The starting design is a nanobody against an Archaeoglobales phage head-tail adaptor, or possibly one domain of it. Every structure and binding outcome described here is a computer prediction, not a measurement.

Target: MSFEHILEKRGYPVQIIKIQEVNNNGIIQRTESDPIQTKAIVQSLSKEELTYWRDLGYAKVQLKAYFRPDESIDVGDMVEIDGKRYHIKTFENHTAVGINGYKVAILGEEHDG

Starting nanobody: QVQLQESGGGLVQPGGSLRLSCAASGSIFSRLTLGWYRQDPGKGRELVALILPDGSTRYAGSVKGRFTISRDNAKNTVYLEMSSLKPEDTAVYYCNAVDRGSLYGARFFWGQGTQVTVSS

The two are predicted to dock like this:
């Protein structure tokens, strides 16, 4: 079963908000795109997965989201799920493994500590 | 299903060196994140080193500069080169593999462990 078939059956509606940073005379300015409607398979991270990502330096992650391999996402972009925004902390491409490629993004909220 | 078998543990004097090996079978090795963890009796298991599929690495602060993790995808083997060993490095060392290529969630696999003893 291809990822496209799984996404068709199990995909959840999400929105991608692209973040662009422009250096304007030494001042970094951030802009948001209009929301991009798409689908993802969204799952909570397990206790072992949270430990794994914490060991890699990502202590405030909550979710993972699986996207089509051609989905335009970058670290720092946001994913909105049910009205709540999450930052893409990192992602992995699994397109080099076979025909049924995908991207998996690790998502977290940022809160002042 | 991934099966992991550690080797290379033993008794060494402070300042000595060891090379741990972990052979993997049963999965696409190049896709795995591989790691070494260690555990003292009565304590939790702690990270020592990780190596990702793209070759990037992560080390615990206590071993950085002394230990080197590497992988040989042709031999399905991950290594931990340990140098400048200290008594506090004494522990059972476990090989770990993480397969994140499954849509059913990440799968975590552990070896049986190999004892490293650094005796003053």
């Amino acid at each position: 079963m291809s990822f496209e078939h799984i996404l068709e059956k199990r995909g959840y509606p999400v929105q991608i908000i692209k973040i662009q940073e422009v250096n304007n005379n030494g001042i970094i300015q951030r802009t948001e795109s209009d929301p991009i409607q798409t689908k993802a398979i969204v799952q909570s991270l397990s206790k072992e997965e949270l430990t794994y990502w914490r060991d890699l330096g990502y202590a405030k992650v909550q979710l993972k989201a699986y996207f089509r391999p051609d989905e335009s996402i970058d670290v720092g972009d946001m994913v909105e799920i049910d009205g709540k925004r999450y930052h893409i902390k990192t992602f992995e491409n699994h397109t080099a493994v076979g025909i049924n490629g995908y991207k998996v993004a690790i998502l977290g909220e940022e809160h002042d500590g | 299903q991934v099966q992991l078998q550690e080797s290379g543990g033993g008794l060494v004097q402070p300042g000595g060196s060891l090379r741990l090996s972990c052979a993997a079978s049963g999965s696409i090795f190049s896709r795995l994140t591989l790691g070494w963890y260690r555990q003292d009796p009565g304590k939790g298991r702690e990270l020592v080193a990780l190596i990702l599929p793209d070759g990037s690495t992560r080390y615990a602060g206590s071993v950085k500069g002394r230990f080197t993790i590497s992988r040989d995808n042709a031999k399905n083997t991950v290594y931990l080169e340990m140098s400048s060993l200290k008594p506090e490095d004494t522990a059972v060392y476990y090989c770990n593999a993480v397969d994140r290529g499954s849509l059913y969630g990440a799968r975590f696999f552990w070896g049986q462990g190999t004892q490293v003893t650094v005796s003053s």

Residues are numbered sequentially along each chain, not by an antibody scheme. The nanobody sits against a target helix. Its Thr33, Val98, Arg100 and Phe108 gather around the target's Tyr52, while framework and CDR2 residues cover Asp55 and Leu56 on that helix. CDR3 also forms backbone hydrogen bonds to the target's strand residues Tyr66 and Tyr102.

## Step 1: positions 103, 106 and 108

Problem: How does L103I/A106F/F108R, all in CDR3, affect the starting design?

Solution: It is predicted to improve binding and becomes the working design. Ile103, like the leucine, rests against target Phe3 and Tyr66, but its backbone hydrogen bond moves from Gln43 to Tyr102. Ala106 met only target Glu49, whereas Phe106 covers Glu48, Glu49 and Tyr52, the patch Phe108 held. Arg108 merely grazes the helix. No single replacement can be credited.

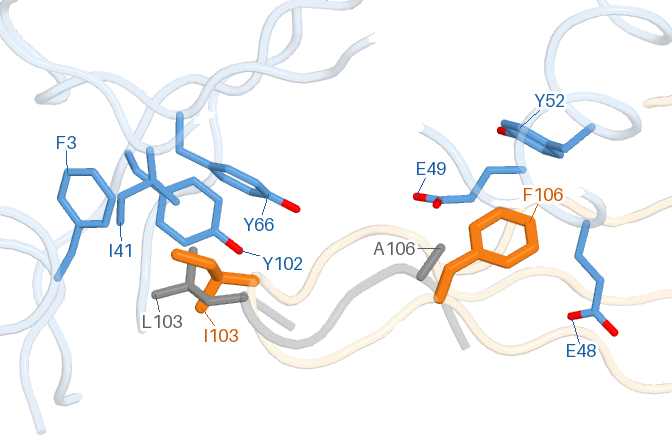
L103I and A106F near target Phe3, Glu49, Tyr52 and Tyr66, with old side chains gray, new ones orange and target residues blue. Only one of the repeated predictions is pictured each time, with dashes for its possible hydrogen bonds; the description keeps to bonds found in a majority of the models.

## Step 2: position 98

Problem: What follows from enlarging a CDR3 side chain with V98F?

Solution: The replacement is predicted to be severely damaging. Val98 lies against target Tyr52, and with phenylalanine no reliable pose emerges. The ring may be too bulky for that space.

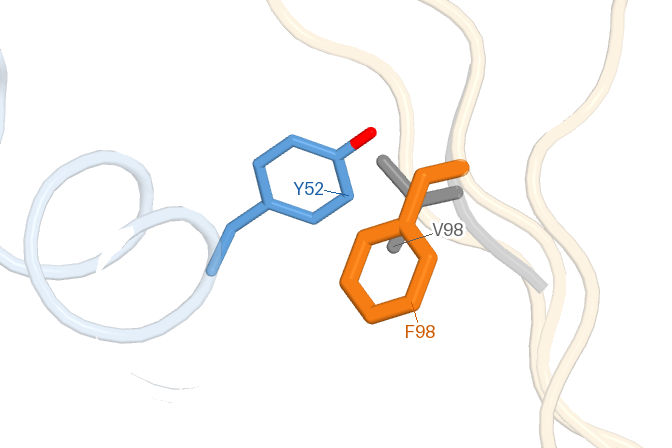
V98F beside target Tyr52.

## Step 3: position 104

Problem: Does removing a CDR3 ring with Y104V matter?

Solution: It is predicted to be tolerated, with no clear gain, so tyrosine stays. Tyr104 only brushes target Met1 and Ile6, and valine makes no lasting contact. There was probably little to lose.

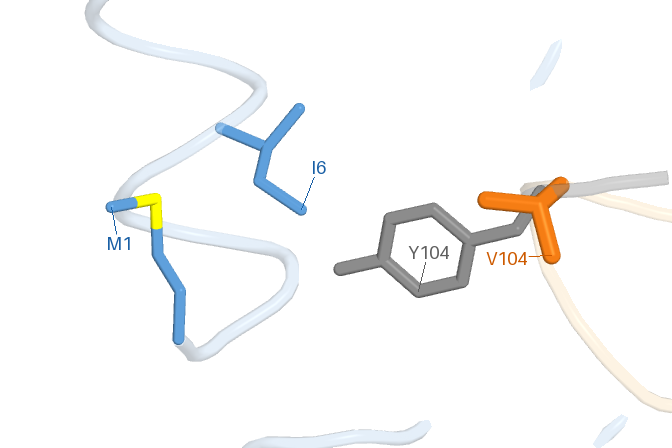
Y104V near target Met1 and Ile6.

## Step 4: position 33

Problem: How does T33I fare in CDR1?

Solution: Predicted binding is about unchanged, and the replacement is not kept. Thr33 packs against and hydrogen-bonds to target Tyr52. Isoleucine lacks the hydroxyl and meets target His94 instead, in a shifted pose. The nanobody's Tyr37, Leu47 and Leu50 leave target Asp55, while Leu47, Leu52 and Pro53 gain target Leu56, Glu92 and His94, respectively. These changes seem to cancel.

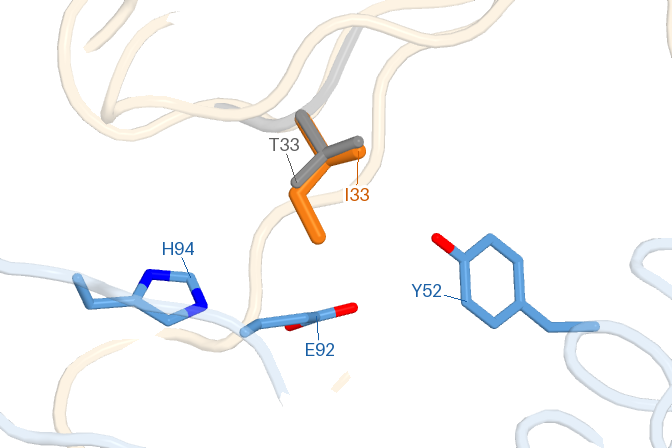
T33I near target Tyr52, Glu92 and His94, with the old binder laid onto the new pose.

## Step 5: position 98

Problem: What happens when V98E puts a charge in CDR3?

Solution: A large impairment of binding is predicted, leaving no dependable pose. A carboxylate is probably costly to bury where valine meets target Tyr52. Together with step 2, this suggests a site suited to something small and nonpolar.

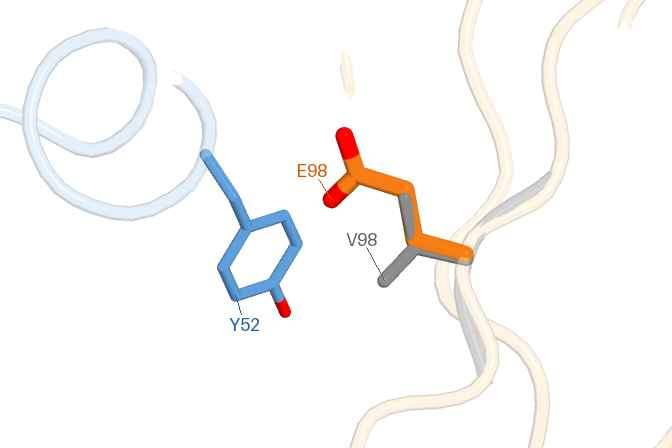
V98E beside target Tyr52, overlaid on the earlier pose.

## Step 6: position 100

Problem: What is the effect of R100I in CDR3?

Solution: It is predicted to impair binding. Isoleucine still touches target Tyr52, Trp53 and Glu92, but gives up arginine's hydrogen bond to Tyr52 and salt bridge to Glu92. The nanobody's Ile103 also loses target Phe3 and its hydrogen bond to target Tyr102. The shorter side chain apparently offers nothing in return.

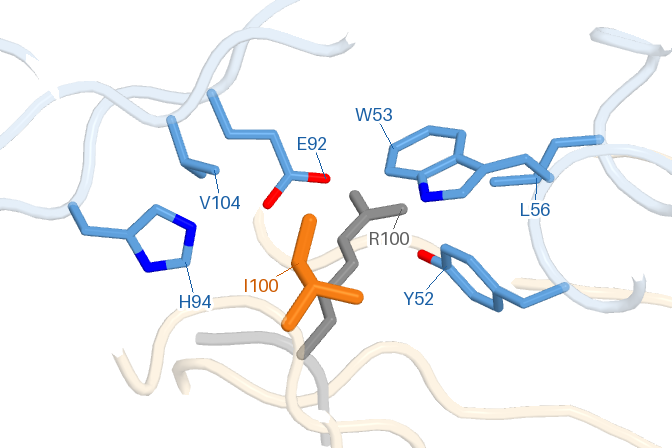
R100I among target Tyr52, Trp53 and Glu92.

## Step 7: positions 50, 58 and 103

Problem: How does L50D/R58S/I103M, spanning CDR2 and CDR3, compare with the working design?

Solution: This combination is predicted to be highly damaging, and its pose is uncertain. Leu50 and Arg58 normally engage target Asp55 and Leu56, and Ile103 meets target Phe3 and Tyr66. Aspartate beside Asp55 could be repelled, and serine may be too short for arginine's hydrogen bonds, but the causes cannot be separated.

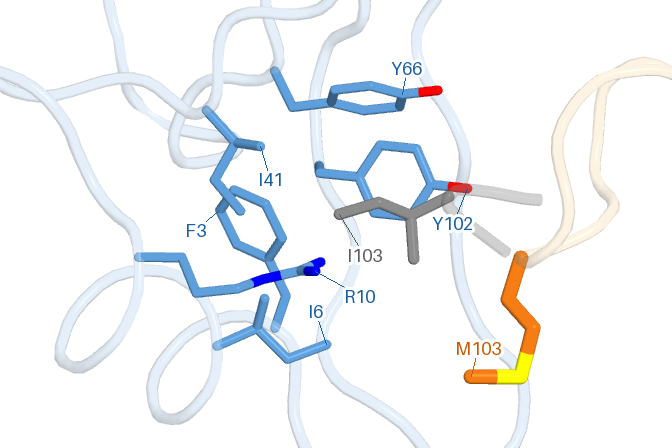
I103M near target Phe3, Tyr66 and Tyr102, overlaid on the earlier pose.

## Step 8: position 106

Problem: What does F106L do in CDR3?

Solution: Binding is predicted to be impaired. Leucine keeps target Glu49 and Tyr52 but loses Glu48, suggesting that the broader ring covers the helix better. New backbone hydrogen bonds, from Arg100 to target His94 and Ile103 to target Tyr66, do not make up the difference.

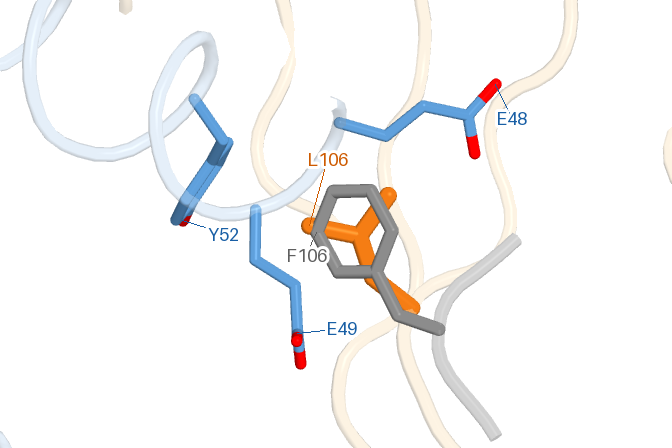
F106L against target Glu48, Glu49 and Tyr52.

## Step 9: positions 100, 106 and 108

Problem: Where does the CDR3 combination R100P/F106L/R108A leave the design?

Solution: It is predicted to impair binding severely, and no credible pose remains. It removes Arg100's salt bridge to target Glu92, Phe106's ring and Arg108's charge near target Glu48. Proline may also distort the loop. F106L alone costs less, so the other replacements probably add to the harm.

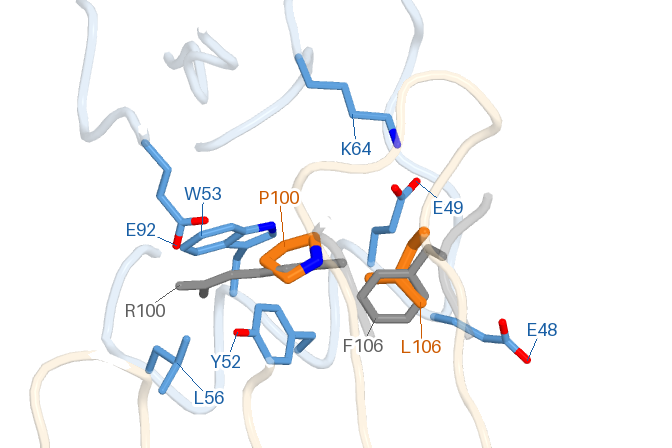
R100P and F106L near target Glu49, Tyr52, Trp53 and Glu92.

## Step 10: position 58

Problem: What comes of R58Y in CDR2?

Solution: Heavy damage to binding is predicted, with no trustworthy pose. Arg58 lies against target Leu56 and hydrogen-bonds to the backbone of Asp55 and Leu56 at the helix's end. A rigid, neutral tyrosine probably cannot reproduce that arrangement.

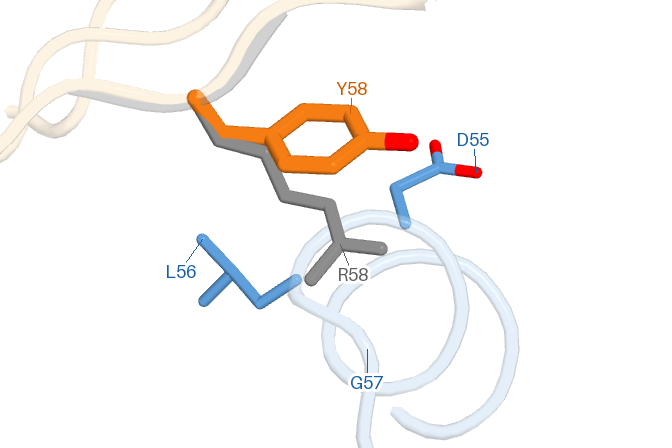
R58Y near target Asp55, Leu56 and Gly57, overlaid on the earlier pose.

## Step 11: positions 100, 103 and 108

Problem: How does CDR3 respond to R100Y/I103M/R108N?

Solution: The set is predicted to be very damaging and yields no reliable pose. Arginines near target Glu92 and Glu48 disappear, and flexible methionine replaces the branched side chain against target Phe3 and Tyr66. None of these replacements is tested alone, so tyrosine at 100 cannot be judged separately.

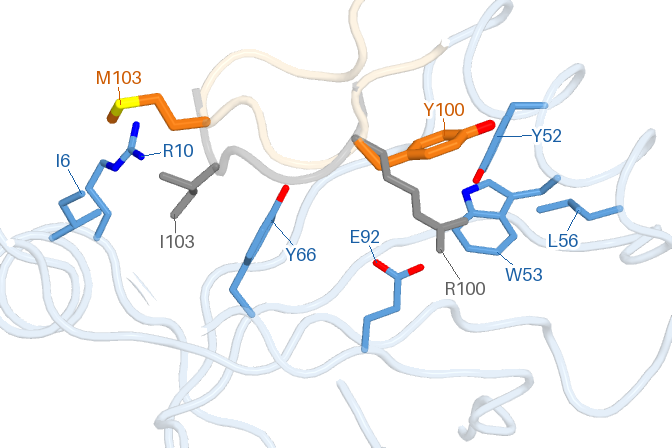
R100Y and I103M near target Tyr52, Trp53, Tyr66 and Glu92, overlaid on the earlier pose.

## Step 12: position 108

Problem: What does R108V change in CDR3?

Solution: It is predicted to impair binding. Arg108 only skims target Glu48, Thr51 and Tyr52, whereas valine packs against Glu48, so direct contacts do not explain the loss. Positive charge may help near this acidic stretch even without close contact.

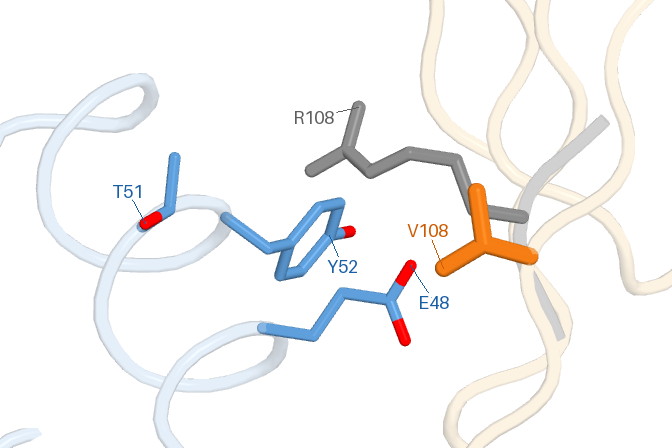
R108V near target Glu48, Thr51 and Tyr52.

## Step 13: position 100

Problem: What results from reversing a CDR3 charge with R100D?

Solution: The reversal is predicted to be severely damaging, and the pose becomes uncertain. Arginine pairs with target Glu92 and lies along Tyr52 and Trp53. Aspartate would probably repel the glutamate and cover little of either ring.

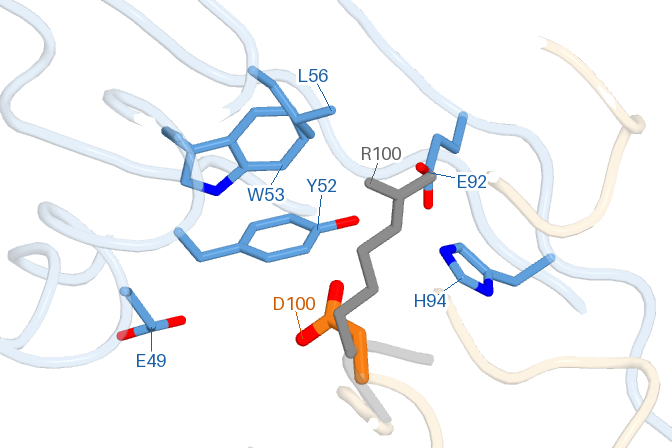
R100D near target Tyr52, Trp53 and Glu92, overlaid on the earlier pose.

## Step 14: position 106

Problem: How does F106T fare in CDR3?

Solution: Binding is predicted to be greatly impaired, with no dependable pose. Small, polar threonine probably cannot span target Glu48, Glu49 and Tyr52 as the ring does. The order of phenylalanine, then leucine, then threonine suggests that broad nonpolar coverage matters here.

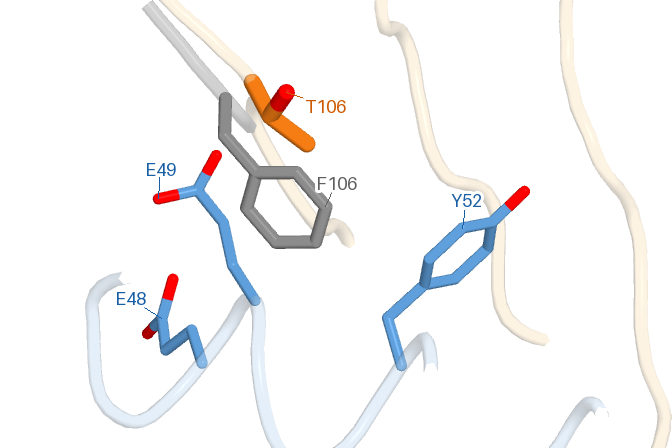
F106T beside target Glu48, Glu49 and Tyr52, overlaid on the earlier pose.

## Step 15: position 104

Problem: What is the effect of Y104W in CDR3?

Solution: It is predicted to be advantageous and joins the working design. Where tyrosine only brushed target Met1 and Ile6, tryptophan settles against Ile6, Ile41, Gln43 and Tyr66. The larger ring seems to reach surface that neither tyrosine nor valine uses.

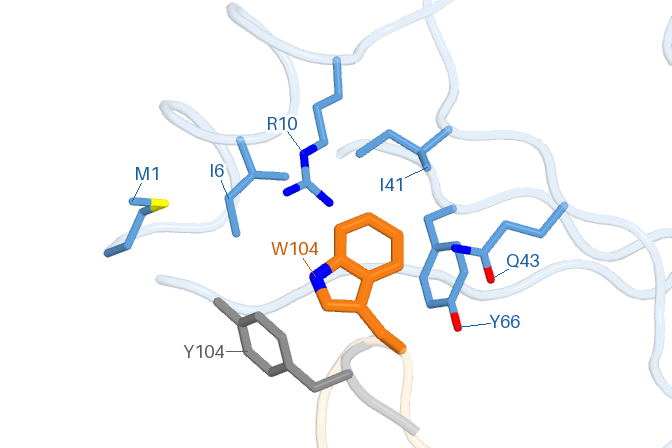
Y104W among target Ile6, Ile41, Gln43 and Tyr66.

## Step 16: position 100

Problem: What does R100W do in CDR3?

Solution: It is predicted to improve binding greatly and is kept. The salt bridge to target Glu92 goes, but tryptophan packs against Tyr52, Trp53, Lys64, Glu92, Val104 and Ile106 of the target and makes a backbone hydrogen bond to Lys64. Filling this largely hydrophobic site apparently outweighs the charge pair.

Elsewhere, the nanobody's Arg31 gains a hydrogen bond to the backbone of target Thr95, and Ser102 a backbone hydrogen bond to target Tyr66. Trp104 leaves target Ile41, Gln43 and Tyr66 and hydrogen-bonds to the backbone of target Val97.

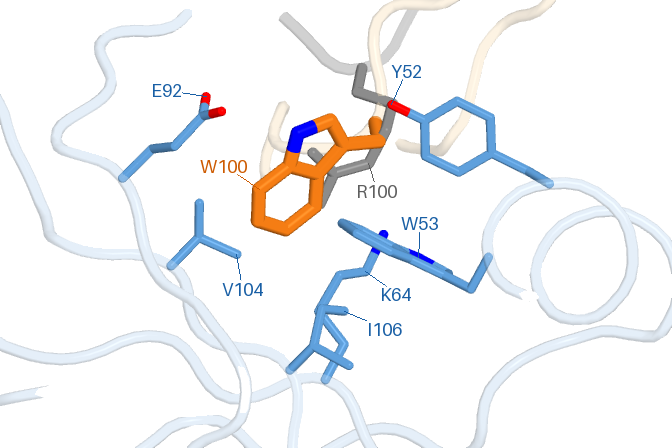
R100W among target Tyr52, Trp53, Lys64, Glu92, Val104 and Ile106.

## What the target favors

The best design carries R100W/L103I/Y104W/A106F/F108R. It is predicted to bind far better than the start, with a confidently modelled interface.

Final nanobody: QVQLQESGGGLVQPGGSLRLSCAASGSIFSRLTLGWYRQDPGKGRELVALILPDGSTRYAGSVKGRFTISRDNAKNTVYLEMSSLKPEDTAVYYCNAVDWGSIWGFRRFWGQGTQVTVSS

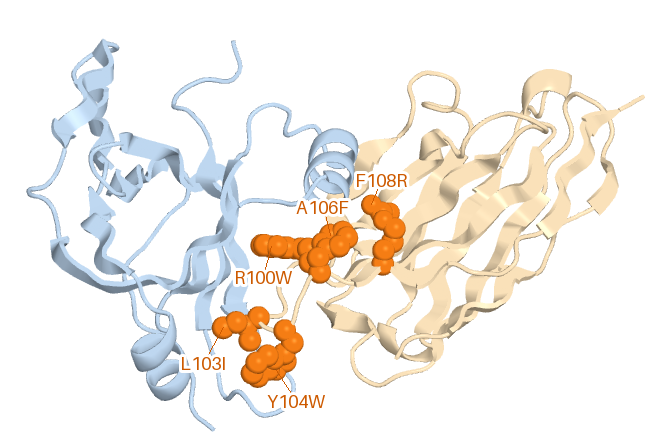
The final complex, with the target pale blue, the binder pale orange and side chains that differ from the start as orange spheres.

The predictions favor surrounding target Tyr52 with tryptophan at nanobody position 100, compact valine at 98 and phenylalanine at 106. They also favor tryptophan at 104, which ends up against target Ile6 and Ile99, beside a hydrophobic residue at 103 facing target Phe3, Tyr66 and Tyr102.

Arginine is preferred at 58, bonding to the helix's end, and at 108, which forms a salt bridge to target Glu48 in the final model. The nanobody's Tyr37, Leu47 and Leu50 hold target Asp55, though none is tested alone. Position 33 accepts threonine or, with a shifted pose, isoleucine.

The predictions argue against bulk or negative charge at 98, a short or acidic side chain at 100, a smaller residue at 106, tyrosine at 58 and valine at 108.